# Designing a minibinder against a bacterial stress induced morphogen

A protein surface that mixes oily and polar groups makes awkward demands on a partner, which has to cover the hydrocarbon without burying a charge or stranding a hydrogen bond donor. The site on this target, a bacterial stress induced morphogen, was such a surface. Leucine, isoleucine and tyrosine lay among histidine, arginine and lysine, spread across helices and a neighboring strand.

The target sequence: MELKTRKERLQTILEEKFKPDVLEVFDKTEEHYGHSAYIQGGETHFKVKIRSEAFRGKKTLEIHRAIYSILEEELKSGLHALEIDAGGI

The starting design, a 67-residue minibinder: QNFYVREIGGTVMVAPEEGRTIPINFSSDEFPSYREELIKASESIKDPKKFFEFAEDLKEEVEELNQ

A model of the two together, with the target as the first chain:
Amino acid sequence: MELKTRKERLQTILEEKFKPDVLEVFDKTEEHYGHSAYIQGGETHFKVKIRSEAFRGKKTLEIHRAIYSILEEELKSGLHALEIDAGGI
Amino acid sequence: QNFYVREIGGTVMVAPEEGRTIPINFSSDEFPSYREELIKASESIKDPKKFFEFAEDLKEEVEELNQ
């Protein structure tokens, strides 16, 4: 059994669900904690940039809900902060 | 830019970290799950235009539930 990082899990989940043309997942934990990032524990703050035809014509409310829904387990298990930059192609 | 969700007189309000409070005008007592959703969005959507689009869409949904 191989262990995946949260970054890798987010990438896999979002790729499978939305088949995006653009997917960039950024671990922002160090930027939020600076010099004490290793003390806080890793992989708590992320930014996701995603562009997918699945979002074409969708309201911002609908896109945000879809992303939060598919990431619910991560949000319950240590994903403390999630910045979302999402849209259609 | 960060946004803060505030509640004044039972009305949900949005305030940017710097600047004026902007009312969203729905009751948090009747729709507590929507208040939670708005708070999460204020933390995840940093573009002010996109966040206010979210908030307006949410307000419309609440208004439809009230008939």

Every structure and binding outcome here was computed, and none was measured.

The binder met the site with two helices and the loop between them. Each round made a few replacements in the best design so far, called the template, and compared the variant with it.

## Round 1: Glu43 to Gln, Asp57 to Glu

The variant's predicted affinity seemed about the same as the template's. Asp57, in the binder's second helix, had rested against target Lys59 and Leu61. The longer Glu also reached Thr60 and hydrogen bonded to the backbone of Thr60 and Leu61. In the first helix, Gln43 lost a faint contact with target Leu82, while binder Ser44 traded its hydrogen bond with target His64 for bonds to Tyr68 and the Leu82 backbone. The new bonds brought no net gain, and the template stayed.

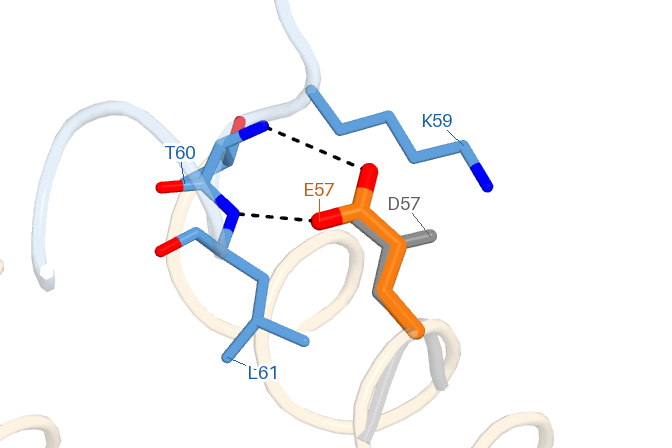
Asp57 to Glu beside target Lys59, Thr60 and Leu61, with the old side chain in gray, the new one in orange and target residues in blue. In every panel, a dashed line is a polar contact in that particular model; the text follows the consensus of the predictions, so the two can differ.

## Round 2: Ala41 to Ser, Asp57 to Val

This pair was likely a large setback for predicted binding. No reliable complex emerged, leaving only the old contacts to reason from. Binder Ala41, in the first helix, had lain against target His64, where a hydroxyl may have been unwelcome. Val57 put a branched hydrocarbon where an acid had faced target Lys59. Either could have been responsible.

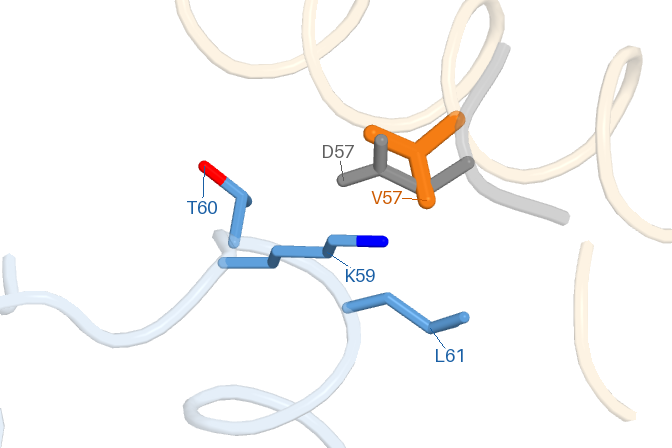
Asp57 to Val, laid onto the earlier design's pose, with target Lys59, Thr60 and Leu61.

## Round 3: Glu43 to Arg, Glu53 to Phe, Glu60 to Leu

The thing to know about this trio was that it greatly weakened the modelled interaction. Binder Glu53, in the second helix, had hydrogen bonded to target Thr60, while Glu43 and Glu60 had grazed target Leu82 and Lys59, respectively. None of the new side chains kept a steady contact, and the binder shifted position. Removing three acids at once may have suited this lysine- and arginine-bearing site poorly.

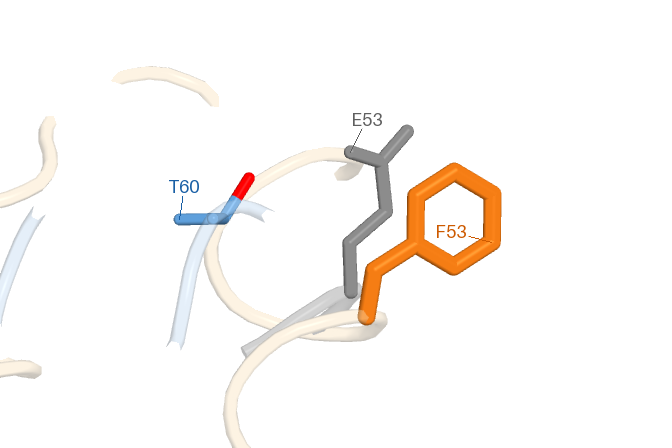
Glu53 to Phe near target Thr60.

## Round 4: Gly10 to Leu, Ser33 to Tyr, Asp57 to Glu

After these replacements, the binder was predicted to hold the target more tightly than the template did. Glu57 again added contact with target Thr60 and hydrogen bonds to the backbone of Thr60 and Leu61. A carboxylate suits the start of a helix, where backbone NH groups lack partners. Yet Glu57 had made those bonds in round 1 without a gain, and neither loop position 10 nor first-helix position 33 steadily touched the target before or after. The credit could not be assigned, and all three entered the new template.

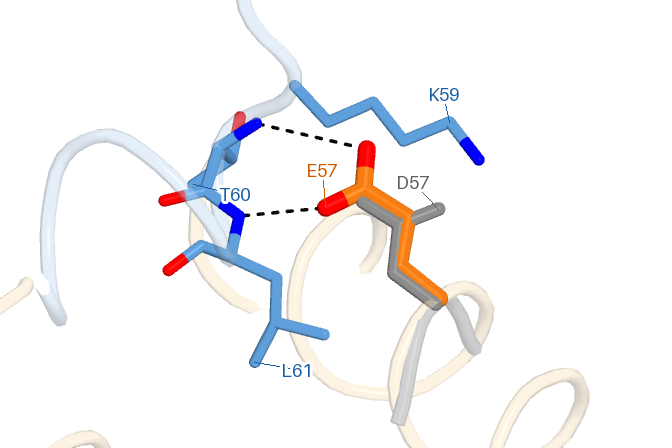
Asp57 to Glu with target Lys59, Thr60 and Leu61.

## Round 5: Glu37 to Asp, Ala41 to Ser

Predicted affinity appeared far lower than the template's. In the binder's first helix, Asp37 kept the salt bridge to target Arg65, and Ser41 added a hydrogen bond to target His64. Across the interface, however, binder Glu53 lost its bond to target Thr60, and binder Phe54 came away from target Leu61. Perhaps satisfying the shorter acid or the new hydroxyl pulled the second helix out of place. Both variants containing Ser41 had now fared badly, though neither tested it alone.

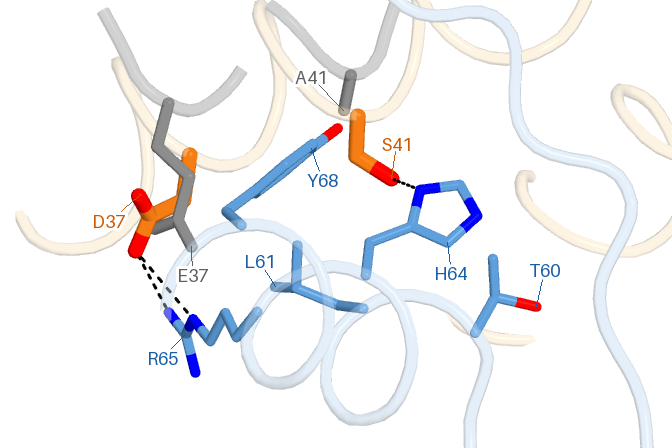
Glu37 to Asp and Ala41 to Ser, with target Thr60, Leu61, His64, Arg65 and Tyr68.

## Round 6: Phe31 to Leu, Tyr33 to Lys, Ser44 to Thr

For predicted binding, this set was likely a wash. Binder Ser44, at the end of the first helix, had contacted target Ile84, paired with its backbone and hydrogen bonded to His64. Thr kept the Ile84 contacts, bonded to Tyr68 instead of His64, and leaned against Tyr68 and Leu82. There seemed to be room for its extra methyl group. Binder positions 31 and 33 stayed clear of the target, and the template was retained.

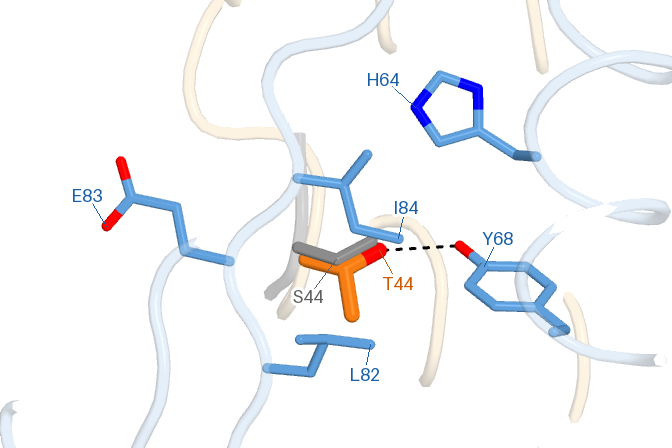
Ser44 to Thr among target His64, Tyr68, Leu82, Glu83 and Ile84.

## Round 7: Glu37 to Asp, Glu53 to Arg, Leu58 to Ala

These replacements sharply weakened the predicted interaction, leaving no dependable binding arrangement. They shortened the acid facing target Arg65, reversed the charge beside target Thr60, and trimmed a second-helix leucine that had brushed target Leu61 and Arg65. Leu58 may also have supported the binder's own fold. Asp37 had again appeared in a poor variant, but never by itself.

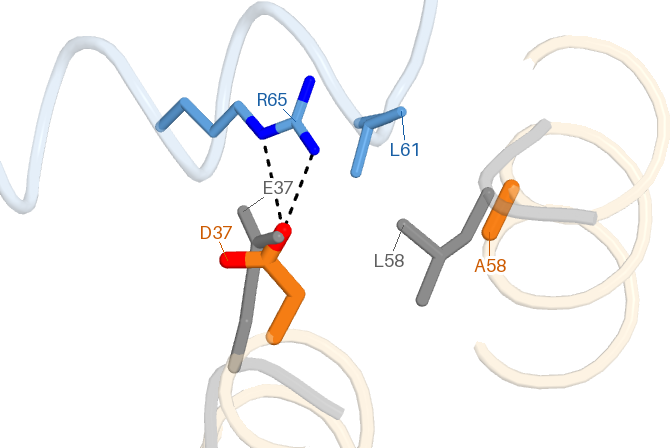
Glu37 to Asp and Leu58 to Ala, with target Leu61 and Arg65.

## Round 8: Tyr34 to Arg, Phe54 to Lys

With this pair, the binder was expected to hold on far more loosely, and the complex could not be modelled with confidence. Phe54, in the binder's second helix, had covered target Thr60, Leu61 and His64, so Lys replaced a broad nonpolar ring with a flexible, charged chain. That was the more obvious suspect, although Arg34 also brought positive charge to a first-helix position that had skimmed target Arg65.

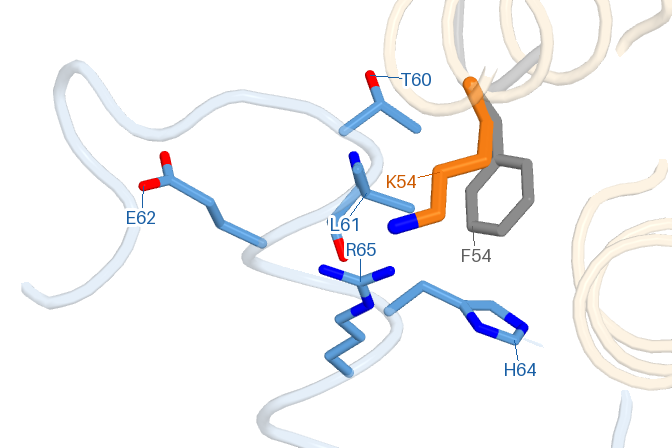
Phe54 to Lys, laid onto the earlier design's pose, with target Thr60, Leu61, Glu62, His64 and Arg65.

## Round 9: Ala41 to Gly, Glu43 to Val, Ile45 to Thr

Affinity, as computed, seemed to fall far below the template's, with no trustworthy placement of the binder. Ala41 and the loop residue Ile45 had both nestled against target His64. Gly removed a methyl group and Thr made the loop side chain smaller and more polar, plausibly uncovering the histidine. Position 43 had only grazed target Leu82, but Val and Gly both favor helices less than the residues they replaced.

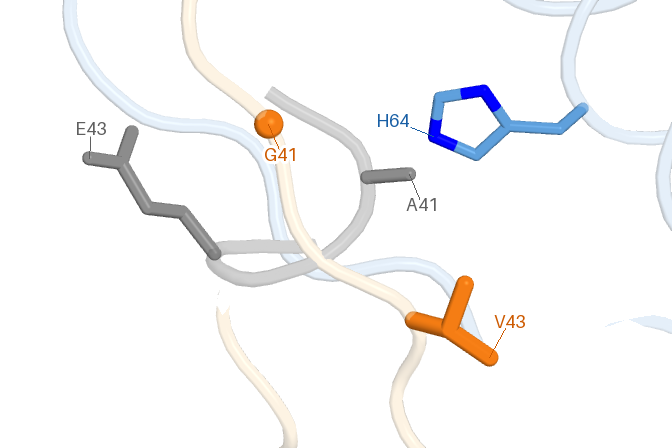
Ala41 to Gly and Glu43 to Val, laid onto the earlier design's pose, with target His64.

## Round 10: Pro23 to Ala, Tyr33 to Ser, Ser42 to Ala

This combination probably made no difference to predicted binding, and the template stood. Binder position 23, in a strand, and positions 33 and 42, in the first helix, had no lasting target contact in either design. Together with round 6, the result suggested that Tyr33 was dispensable.

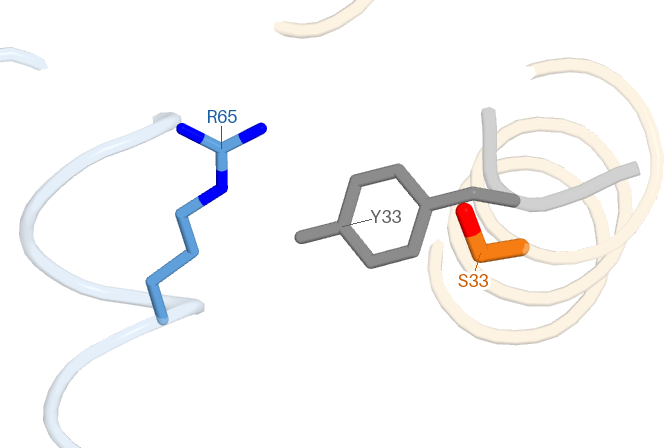
Tyr33 to Ser with target Arg65.

## Round 11: Glu37 to Leu, Glu43 to Thr, Glu57 to Asp

These replacements left the modelled interaction about as strong as before. Leu37 gave up the salt bridge to target Arg65 and settled against Tyr68, while binder Tyr33 picked up a hydrogen bond to Arg65, perhaps compensating. Asp57 lost some contact with target Thr60 but kept the bonds to the Thr60 and Leu61 backbone, so either acid could make them. Thr43, like Glu, only brushed target Leu82. The template was kept.

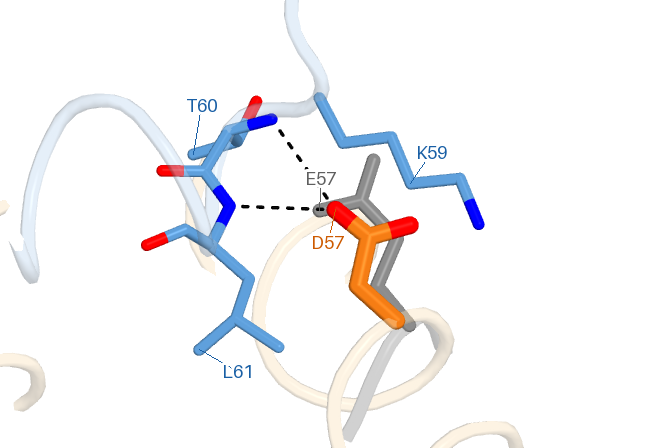
Glu57 to Asp beside target Lys59, Thr60 and Leu61.

## Round 12: Glu43 to Ser, Glu53 to Lys

After this pair, the predicted grip was about as tight as the template's. Lys53 lost the hydrogen bond to target Thr60, and Ser43 stayed at the fringe of target Leu82. Binder Lys50 gained a bond to the backbone of target Ala86 but approached the like-charged Arg51. The variant was not adopted, but it suggested that losing the Glu53 bond could not alone explain the earlier setbacks.

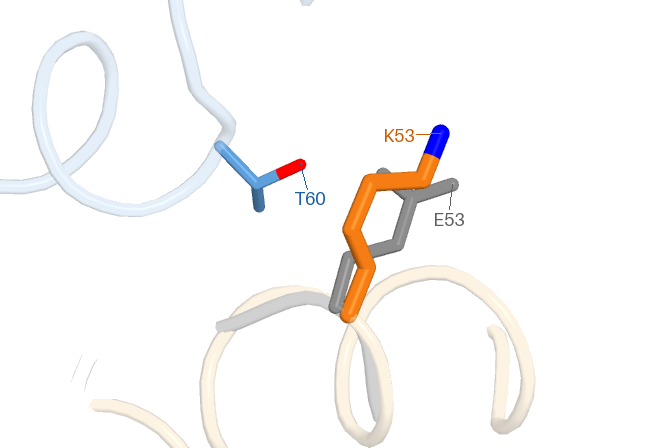
Glu53 to Lys near target Thr60.

## Round 13: Pro23 to Glu, Lys40 to Leu, Leu58 to Met

The variant's predicted affinity came out higher than the template's. Lys40, in the binder's first helix, had lain on target Tyr68. Leu reached both Tyr68 and Leu75, a nonpolar patch well suited to a branched hydrocarbon. Target Tyr68 also gained contact with binder Glu37 and hydrogen bonds with the Ala41 backbone and Ser44, which released target His64. Glu23 stayed off the target, and Met58 only skimmed target Leu61. Leu40 offered the clearest explanation, though it was not isolated, and all three were carried forward.

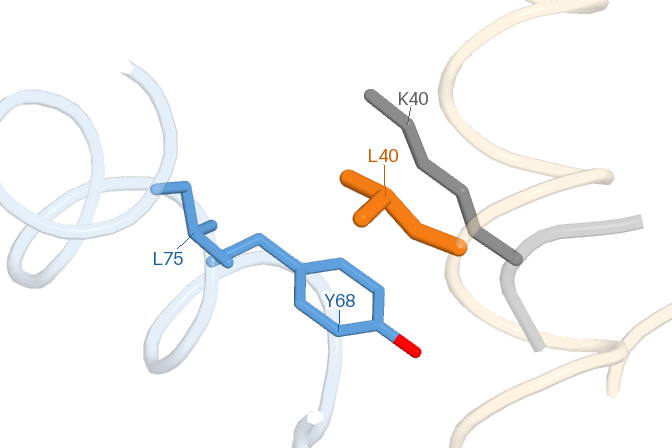
Lys40 to Leu with target Tyr68 and Leu75.

## Round 14: Val12 to Ile, Glu43 to Gln

This pair was likely an improvement in predicted binding, and it became the template. The contacts did not explain why. Binder position 12, in a strand, never steadily met the target, and Gln43 grazed target Leu82 just as Glu had. Better internal packing or the loss of a negative charge might have helped, although Gln43 had been part of a tie in round 1.

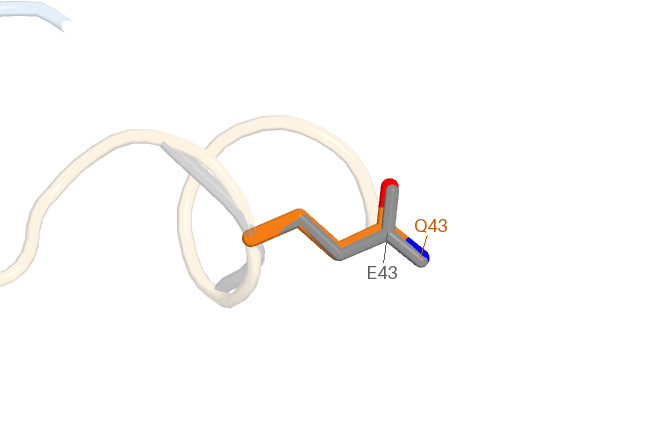
Glu43 to Gln, with no target residue close enough to be drawn.

## Round 15: Val5 to Leu, Thr21 to Val, Lys46 to Pro

What stood out about this set was a much weaker predicted interaction. In the loop between the binder's helices, Pro46 still touched target Glu83, and binder Arg20 gained a salt bridge to that acid. But binder Ala41 and Phe54 lost contacts with target Tyr68, and binder Glu53 lost its bond to target Thr60. Proline may have distorted the loop, though strand position 5 and loop position 21, both off the interface, could have affected the fold.

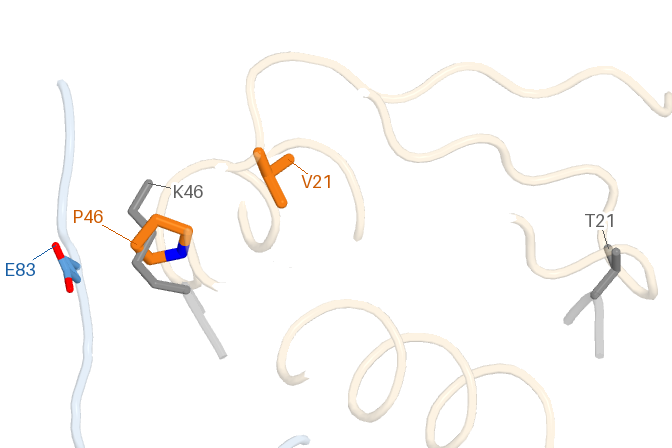
Lys46 to Pro and Thr21 to Val, with target Glu83.

## Round 16: Ser44 to Pro, Glu60 to Asp

After these replacements, the binder was predicted to hold far more loosely, and no convincing complex formed. Ser44 had hydrogen bonded to target Tyr68 and paired backbone to backbone with target Ile84. Proline has neither a hydroxyl nor a backbone NH, both of which the tolerated Thr had preserved. That made it a likelier cause than shortening binder Glu60, which had only just reached target Lys59.

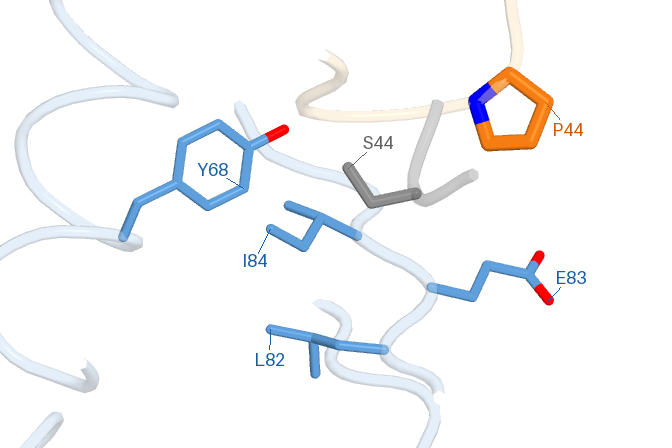
Ser44 to Pro, laid onto the earlier design's pose, with target Tyr68, Leu82, Glu83 and Ile84.

## The best design

The round 14 variant was the best overall, with a confidently modelled interface and far better predicted binding than the start. It carried Leu10, Ile12, Glu23, Tyr33, Leu40, Gln43, Glu57 and Met58.

Its sequence: QNFYVREIGLTIMVAPEEGRTIEINFSSDEFPYYREELILASQSIKDPKKFFEFAEEMKEEVEELNQ

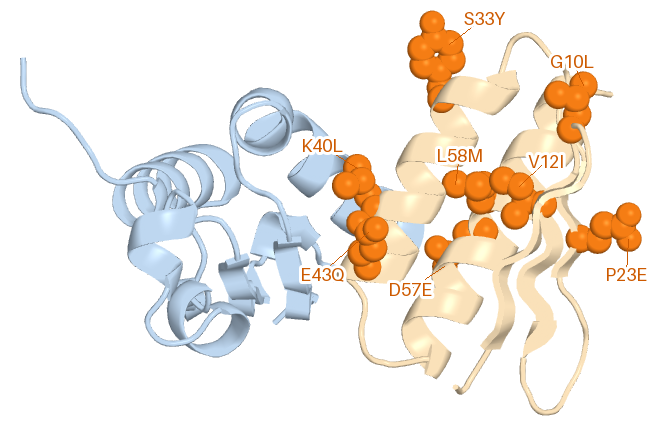
The whole final complex, with the target in pale blue, the binder in pale orange and side chains that differ from the start as orange spheres.

## What this target wants from a binder

The predictions favored a nonpolar center: binder Phe54 across target Thr60, Leu61, His64 and Tyr68, Ile45 against His64, and Leu40 over Tyr68 and Leu75. They favored keeping a small Ala at binder position 41, and Ser or Thr at 44 to bond with target Tyr68 and pair with the Ile84 backbone.

Around that center, they favored an acid at binder position 57 for the backbone of target Thr60 and Leu61. Binder Glu37 and Glu61 formed salt bridges with target Arg65, Glu53 bonded to Thr60, and Lys46 lay against Glu83. The edge allowed some freedom, since variants with Leu37 or Lys53 held level and position 43 accepted several polar residues.

The predictions disfavored variants with a charge at binder position 54, proline at 44 or 46, Ser or Gly at 41, Thr at 45, Val at 57 or Asp at 37. Each came with other replacements, so these remain warnings rather than proven causes. Extra hydrogen bonds did not by themselves signal tighter predicted binding, especially when nonpolar contacts slipped.